Substitutions in a minibinder against a bacterial N-acetyltransferase

A cysteine, set in a loop between a leucine and a proline, is the most distinctive residue of this site on a bacterial N-acetyltransferase. The site also takes in several strands and the start of a helix, and the design facing it is a helical minibinder of 94 residues. The structures here are computed rather than measured, so read every effect on binding as a prediction too.

Target sequence: MAENYELIDNKERHQYEFHVEKYTPRIEYIKSINGEIFLTHTEVPAGLGGRGIGSQLVEKTLQDIERQQLRLVPLCPFIAGYIHKHPEWRRIVLRGVHV

Starting binder: MSEIDRVIRLLARVIRRIESYPDPKDKKAASILARLKFARATVEPFRRQGNAAADEAFRVLKPYIRRLLESAYRLLRRHPGKFDGISPEDLAII

At the outset, binder helix 2 lies against target F38, H41 and the stretch from V73 to A80, while helix 3 meets target I30, S32, I33, F38 and T40. Both chains start with an F38, so watch which is meant. Each trial makes one substitution in the current lead, meaning the best design so far.

1. T42S removes a methyl group from a threonine in binder helix 2 that rests against target V73 and L75. Incorporating T42S is predicted to boost affinity greatly. The serine only grazes target V73, L75 and V97, but binder R35 gains contact with target P77, and binder V60 with target I30. A smaller residue here may let the surrounding interface settle more closely. T42S is carried forward.

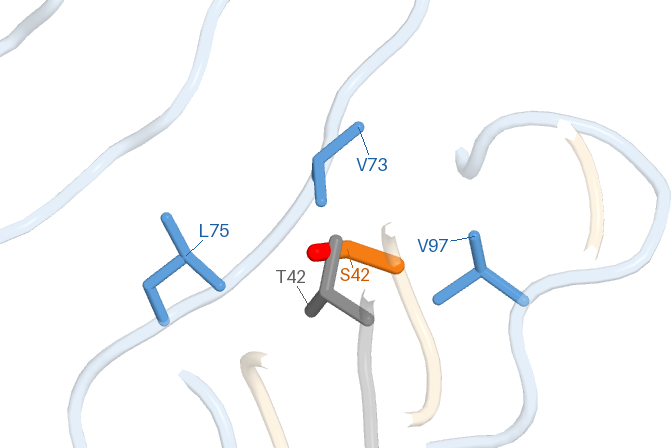
T42S beside target V73, L75 and V97, with the old side chain in gray, the new one in orange and target residues in blue. Here and below, any dashes link polar atoms that lie close in one sampled model; the discussion ignores those that don't recur across predictions.

2. A53R puts a long, positive side chain on binder helix 3, where the alanine makes a backbone hydrogen bond to target N34. Under A53R, the predicted affinity does not move appreciably. The arginine keeps that bond and also leans on N34, though such contact with a polar loop residue is probably worth little. The current lead keeps A53.

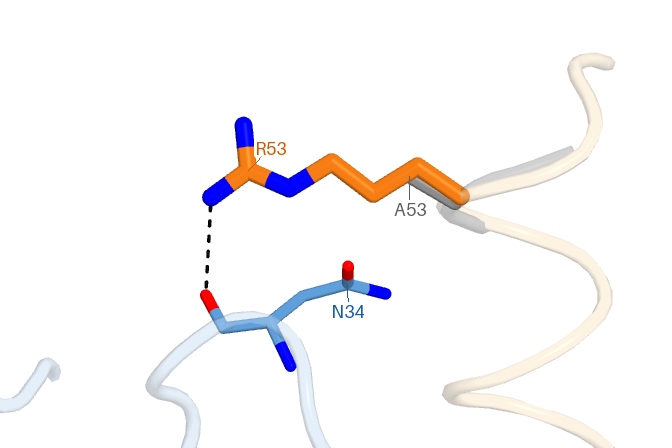
A53R beside target N34.

3. S31D adds a negative charge to binder helix 2, at a serine with no lasting target contact. It seems that S31D, when placed in the current lead, is favorable to predicted binding. The aspartate merely brushes target P77, which does not explain the gain. It might steady binder R35, one helical turn away, but that is conjecture. S31D joins T42S in the current lead.

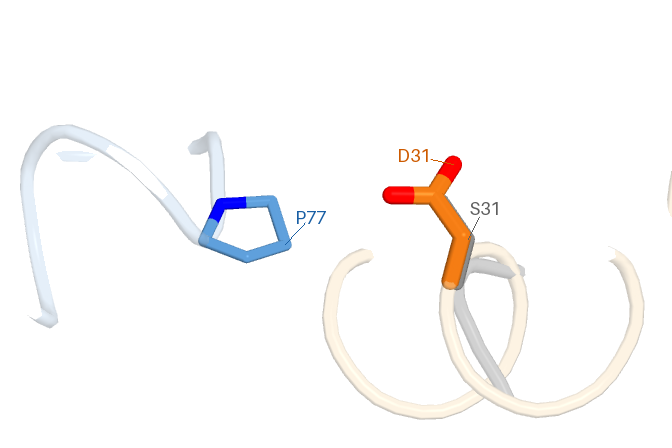
S31D beside target P77.

4. V60L lengthens a hydrophobic side chain in binder helix 3 that sits against target I30. With V60L, the binder may well bind the target less avidly, according to the prediction. The leucine meets target S32 in place of I30, and trading a hydrophobic partner for a small polar one is a plausible cause. V60 stays.

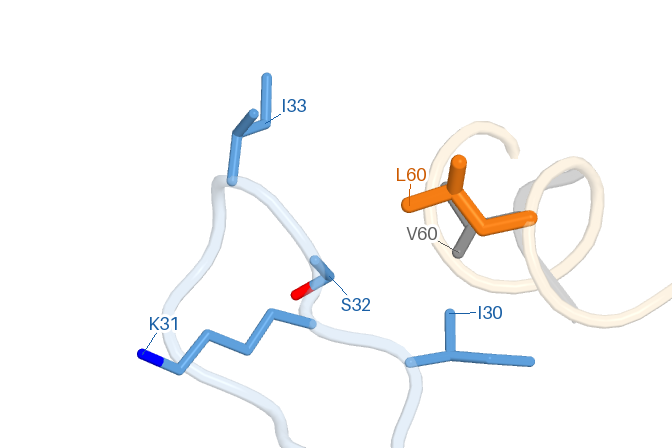
V60L with target I30, K31, S32 and I33.

5. R35L replaces an arginine in binder helix 2 that hydrogen bonds to target H41 and the backbone of target T40, while lying against target C76 and P77. Incorporating R35L is expected to reduce affinity sharply. The variant has no reliably modeled position on the target, so its contacts are unknown. Leucine is shorter and its side chain cannot hydrogen bond, which likely costs the binder a polar anchor. R35 is retained.

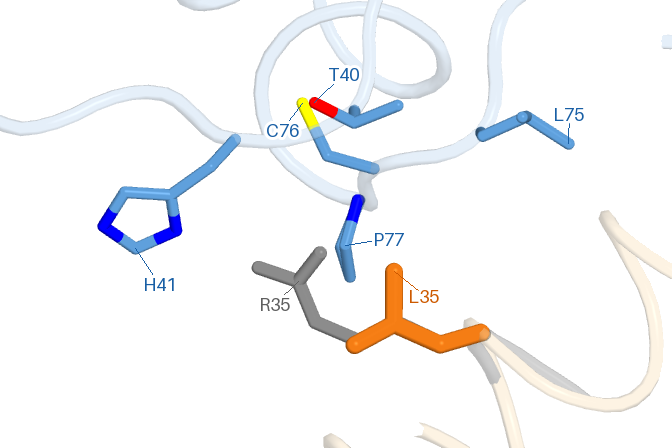
R35L laid onto the earlier design's pose, with target T40, H41, L75, C76 and P77.

6. S42D places a carboxylate on binder helix 2, where the serine lightly touches target V73, L75 and V97. Under S42D, the computed affinity moves far downward. No trustworthy bound arrangement emerges. The likely problem is that aspartate would have to shed water among nonpolar side chains that offer its charge nothing in return. S42 stays.

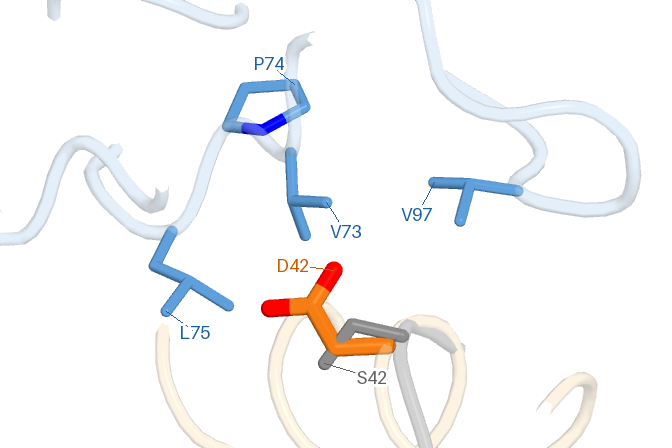
S42D laid onto the earlier design's pose, with target V73, P74, L75 and V97.

7. A53R is now tried with S31D present, at the binder alanine whose backbone bonds to target N34. It seems that A53R, when placed in the current lead, is inconsequential for predicted binding. The arginine preserves the bond and rests on N34, but also approaches the positive target R71. Added contact and repulsion may cancel, or both may be minor. The substitution is not kept.

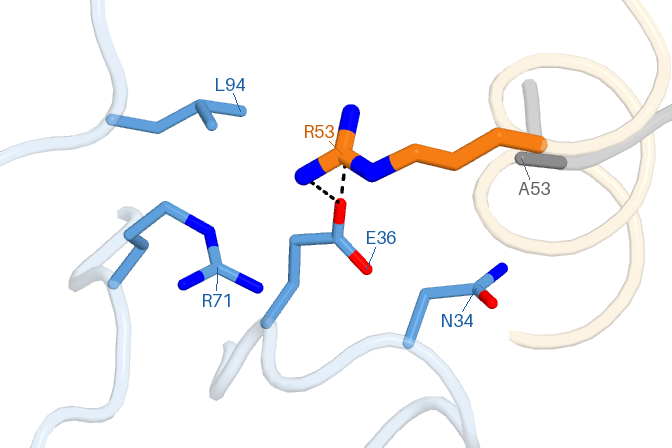
A53R with target N34, E36, R71 and L94.

8. R35Q puts a neutral amide in place of the binder arginine that bonds to the target's H41 and T40 backbone and touches its C76 and P77. With R35Q, the modeled binder may well bind the target far less avidly. Its placement is too uncertain to assign contacts. Glutamine can hydrogen bond, so polarity alone appears insufficient, and arginine's reach, flat end group or charge may matter. The current lead is unchanged.

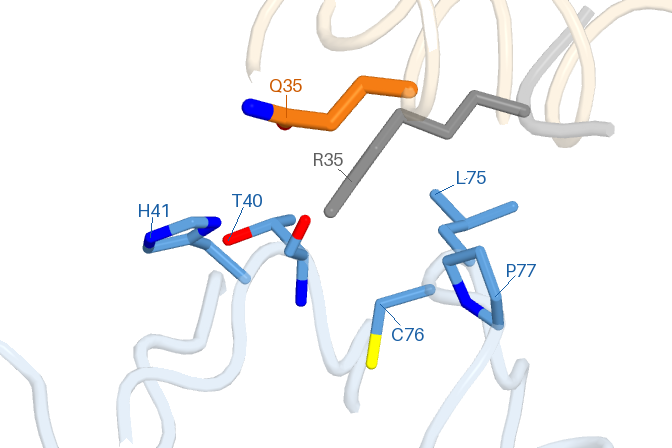
R35Q with target T40, H41, L75, C76 and P77.

9. F38L swaps an aromatic ring for a smaller, branched side chain in binder helix 2, where the phenylalanine covers target L75, C76, P77 and A80. Incorporating F38L is predicted to boost affinity. Leucine touches the same residues, while binder A34 gains contact with target P77 and binder R35 loses contact with target C76. Leucine probably fits this nonpolar patch more comfortably, allowing a small shift of the helix. F38L is carried forward with S31D and T42S.

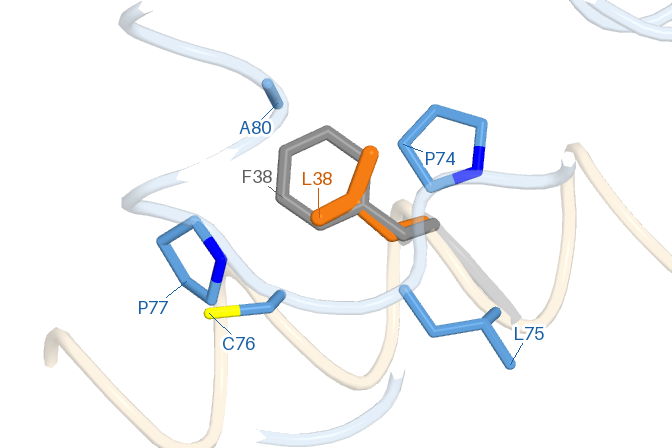
Binder F38L with target P74, L75, C76, P77 and A80.

10. R9D reverses a charge in binder helix 1, at an arginine that makes no consistent contact with the target. Under R9D, the predicted affinity stays about where it was. The aspartate makes no consistent contact either, so the position is presumably too remote to matter much. R9 stays.

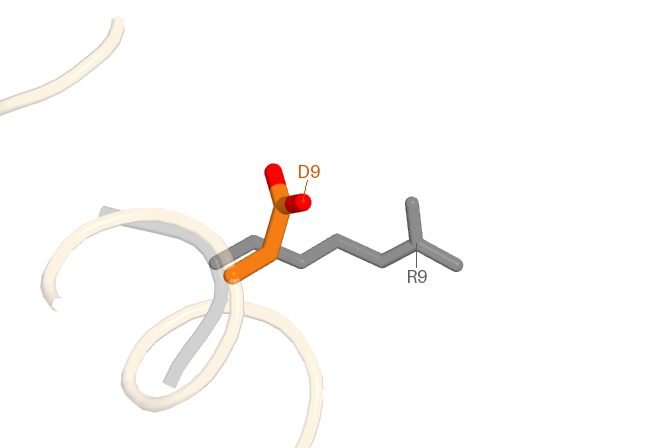
R9D, with no target residue close enough to be drawn.

11. A53R is tried with F38L now in place, and the binder alanine still bonds through its backbone to target N34. In the predictions, A53R again seems inconsequential for binding. The arginine keeps that bond, touches N34 and adds a hydrogen bond to the N34 backbone, while sitting near target R71. Any benefit may be offset by the like charge or the cost of ordering a flexible side chain. The current lead keeps A53.

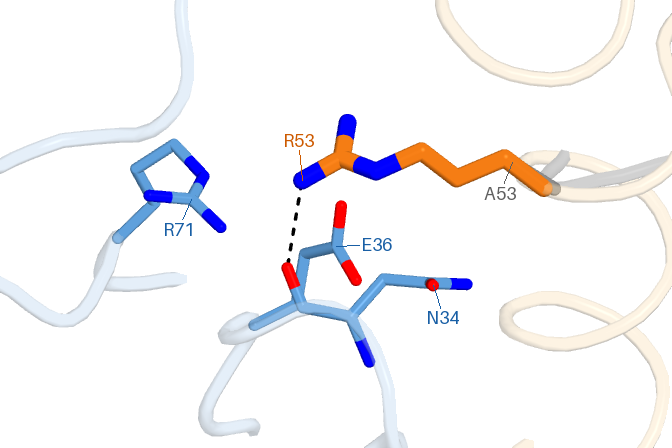
A53R with target N34, E36 and R71.

12. L61F introduces an aromatic ring in binder helix 3, where the leucine nestles against target F38. With L61F, the binder may well bind less avidly, going by the computed result. The ring keeps contact with target F38 and reaches target L75 too. Touching more residues need not mean fitting better, and the rigid ring may be awkward in a space that suits leucine. L61 stays.

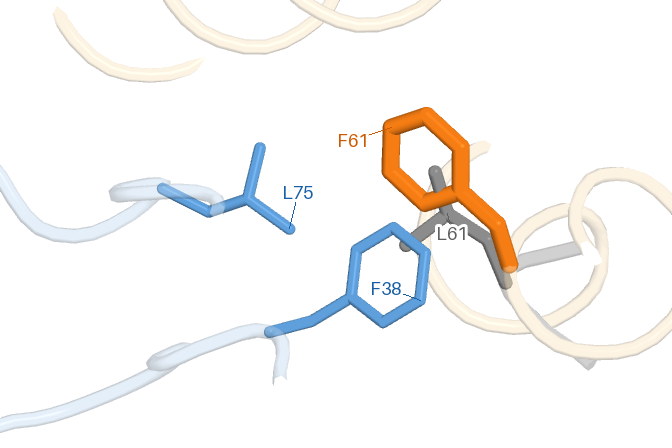
L61F with target F38 and L75.

13. F46Y adds a hydroxyl to a ring in binder helix 2 that contacts target E36, F38 and L94. Incorporating F46Y is not expected to alter affinity appreciably. The tyrosine loses E36 but remains against target F38 and L94, which suggests that the hydrophobic contacts are the useful ones. The current lead keeps F46.

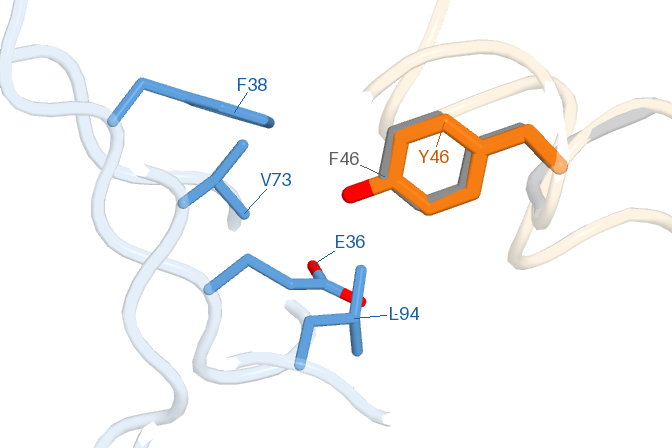
F46Y with target E36, F38, V73 and L94.

14. L61Y puts a ring with a polar tip in place of the binder leucine that meets target F38. Under L61Y, the predicted affinity moves steeply downward. Tyrosine touches target F38 and L75, just as phenylalanine does, so the partners alone do not explain the larger loss. Burying a hydroxyl among nonpolar groups may add to the cost of the bulk. L61Y is dropped.

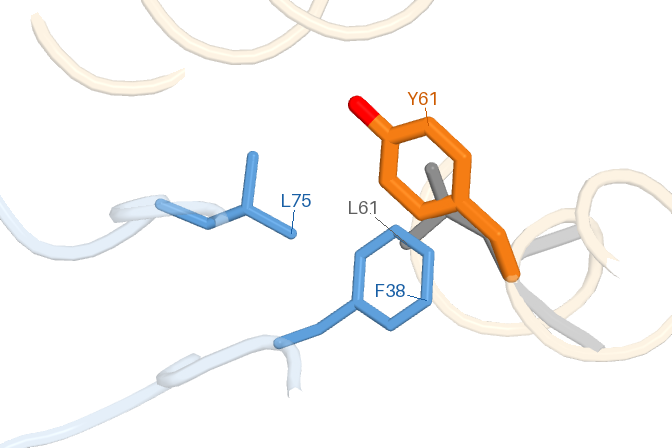
L61Y with target F38 and L75.

15. L61R brings a positive charge to the same binder position, where leucine lies on target F38. It seems that L61R, when placed in the current lead, is highly unfavorable to predicted binding. Arginine still touches target F38, and binder V60 now does too, but binder F46 loses contact with target E36 and F38. The charge probably suits this hydrophobic spot poorly and disturbs the neighboring packing. L61 is retained.

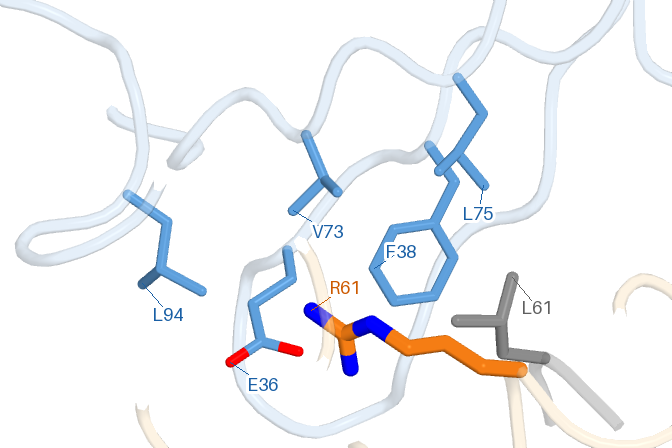
L61R with target E36, F38, V73, L75 and L94.

16. R35Y replaces the binder arginine that, in the current lead, bonds to the target's H41 and T40 backbone and rests on its P77. With R35Y, the binder is predicted to bind the target less avidly. Tyrosine keeps a hydrogen bond to H41 and the P77 contact but lacks the bond to T40. Doing part of arginine's job may be why the loss is milder than with leucine or glutamine, although those trials use an earlier lead. R35 stays.

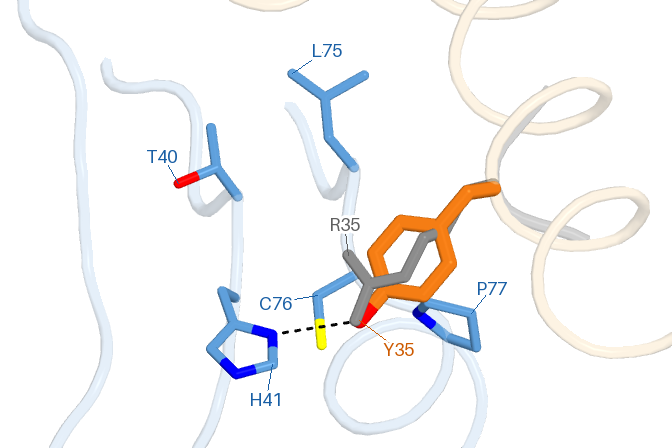
R35Y with target T40, H41, L75, C76 and P77.

17. L38R sets a long, charged side chain in binder helix 2, where leucine contacts target L75, C76, P77 and A80. Incorporating L38R is predicted to reduce affinity severely. The modeled complex is too uncertain to interpret, but this largely nonpolar patch probably cannot accommodate arginine's charge and length. L38 stays.

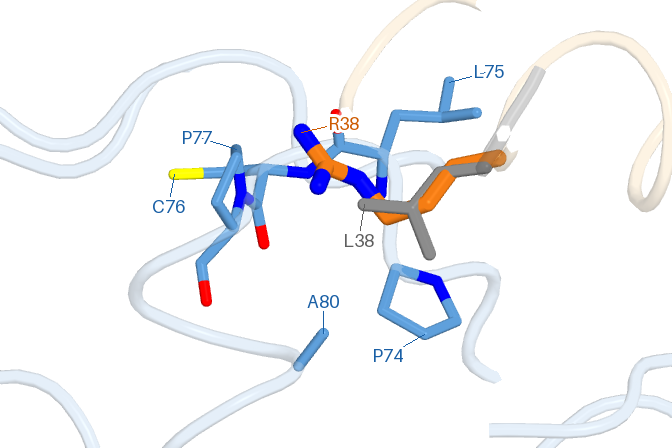
L38R laid onto the earlier design's pose, with target P74, L75, C76, P77 and A80.

The best design overall combines S31D, F38L and T42S. It is predicted to bind far better than the starting binder, and its interface is modeled with confidence.

Final binder: MSEIDRVIRLLARVIRRIESYPDPKDKKAADILARLKLARASVEPFRRQGNAAADEAFRVLKPYIRRLLESAYRLLRRHPGKFDGISPEDLAII

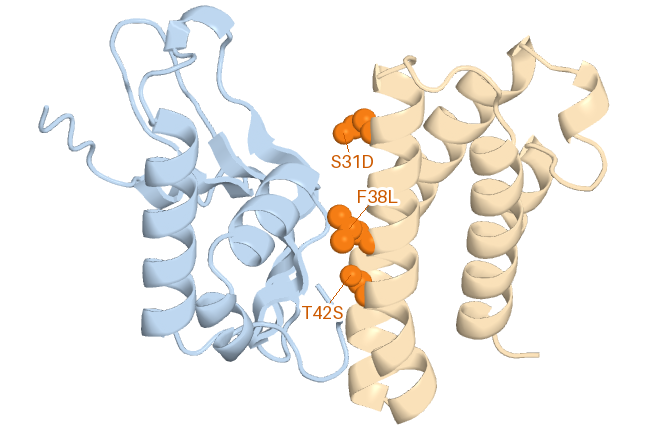
The whole final complex, with the target in pale blue, the binder in pale orange and the side chains that differ from the start as orange spheres.

For this target, the predictions favor a polar anchor alongside well-sized hydrophobic side chains. On binder helix 2, the anchor is R35, which reaches target H41 and the T40 backbone and outperforms tyrosine, glutamine and leucine. Binder position 38 does best with leucine over the patch around target C76, and position 42 with a small, neutral serine. Binder position 46 accepts phenylalanine or tyrosine against target F38 and L94. Aspartate is preferred to serine at binder position 31, for reasons the contacts leave open.

On binder helix 3, the predictions favor aliphatic residues, with V60 against target I30 and L61 against target F38. Binder A34, P45, E56 and Y64 also contact the target, with Y64 bonding to the backbone of target L75, but their preferences are untested. Avoid arginine at binder positions 38 and 61, aspartate at 42, aromatic rings at 61 and the longer leucine at 60, and expect little from A53R at the rim or R9D away from the interface.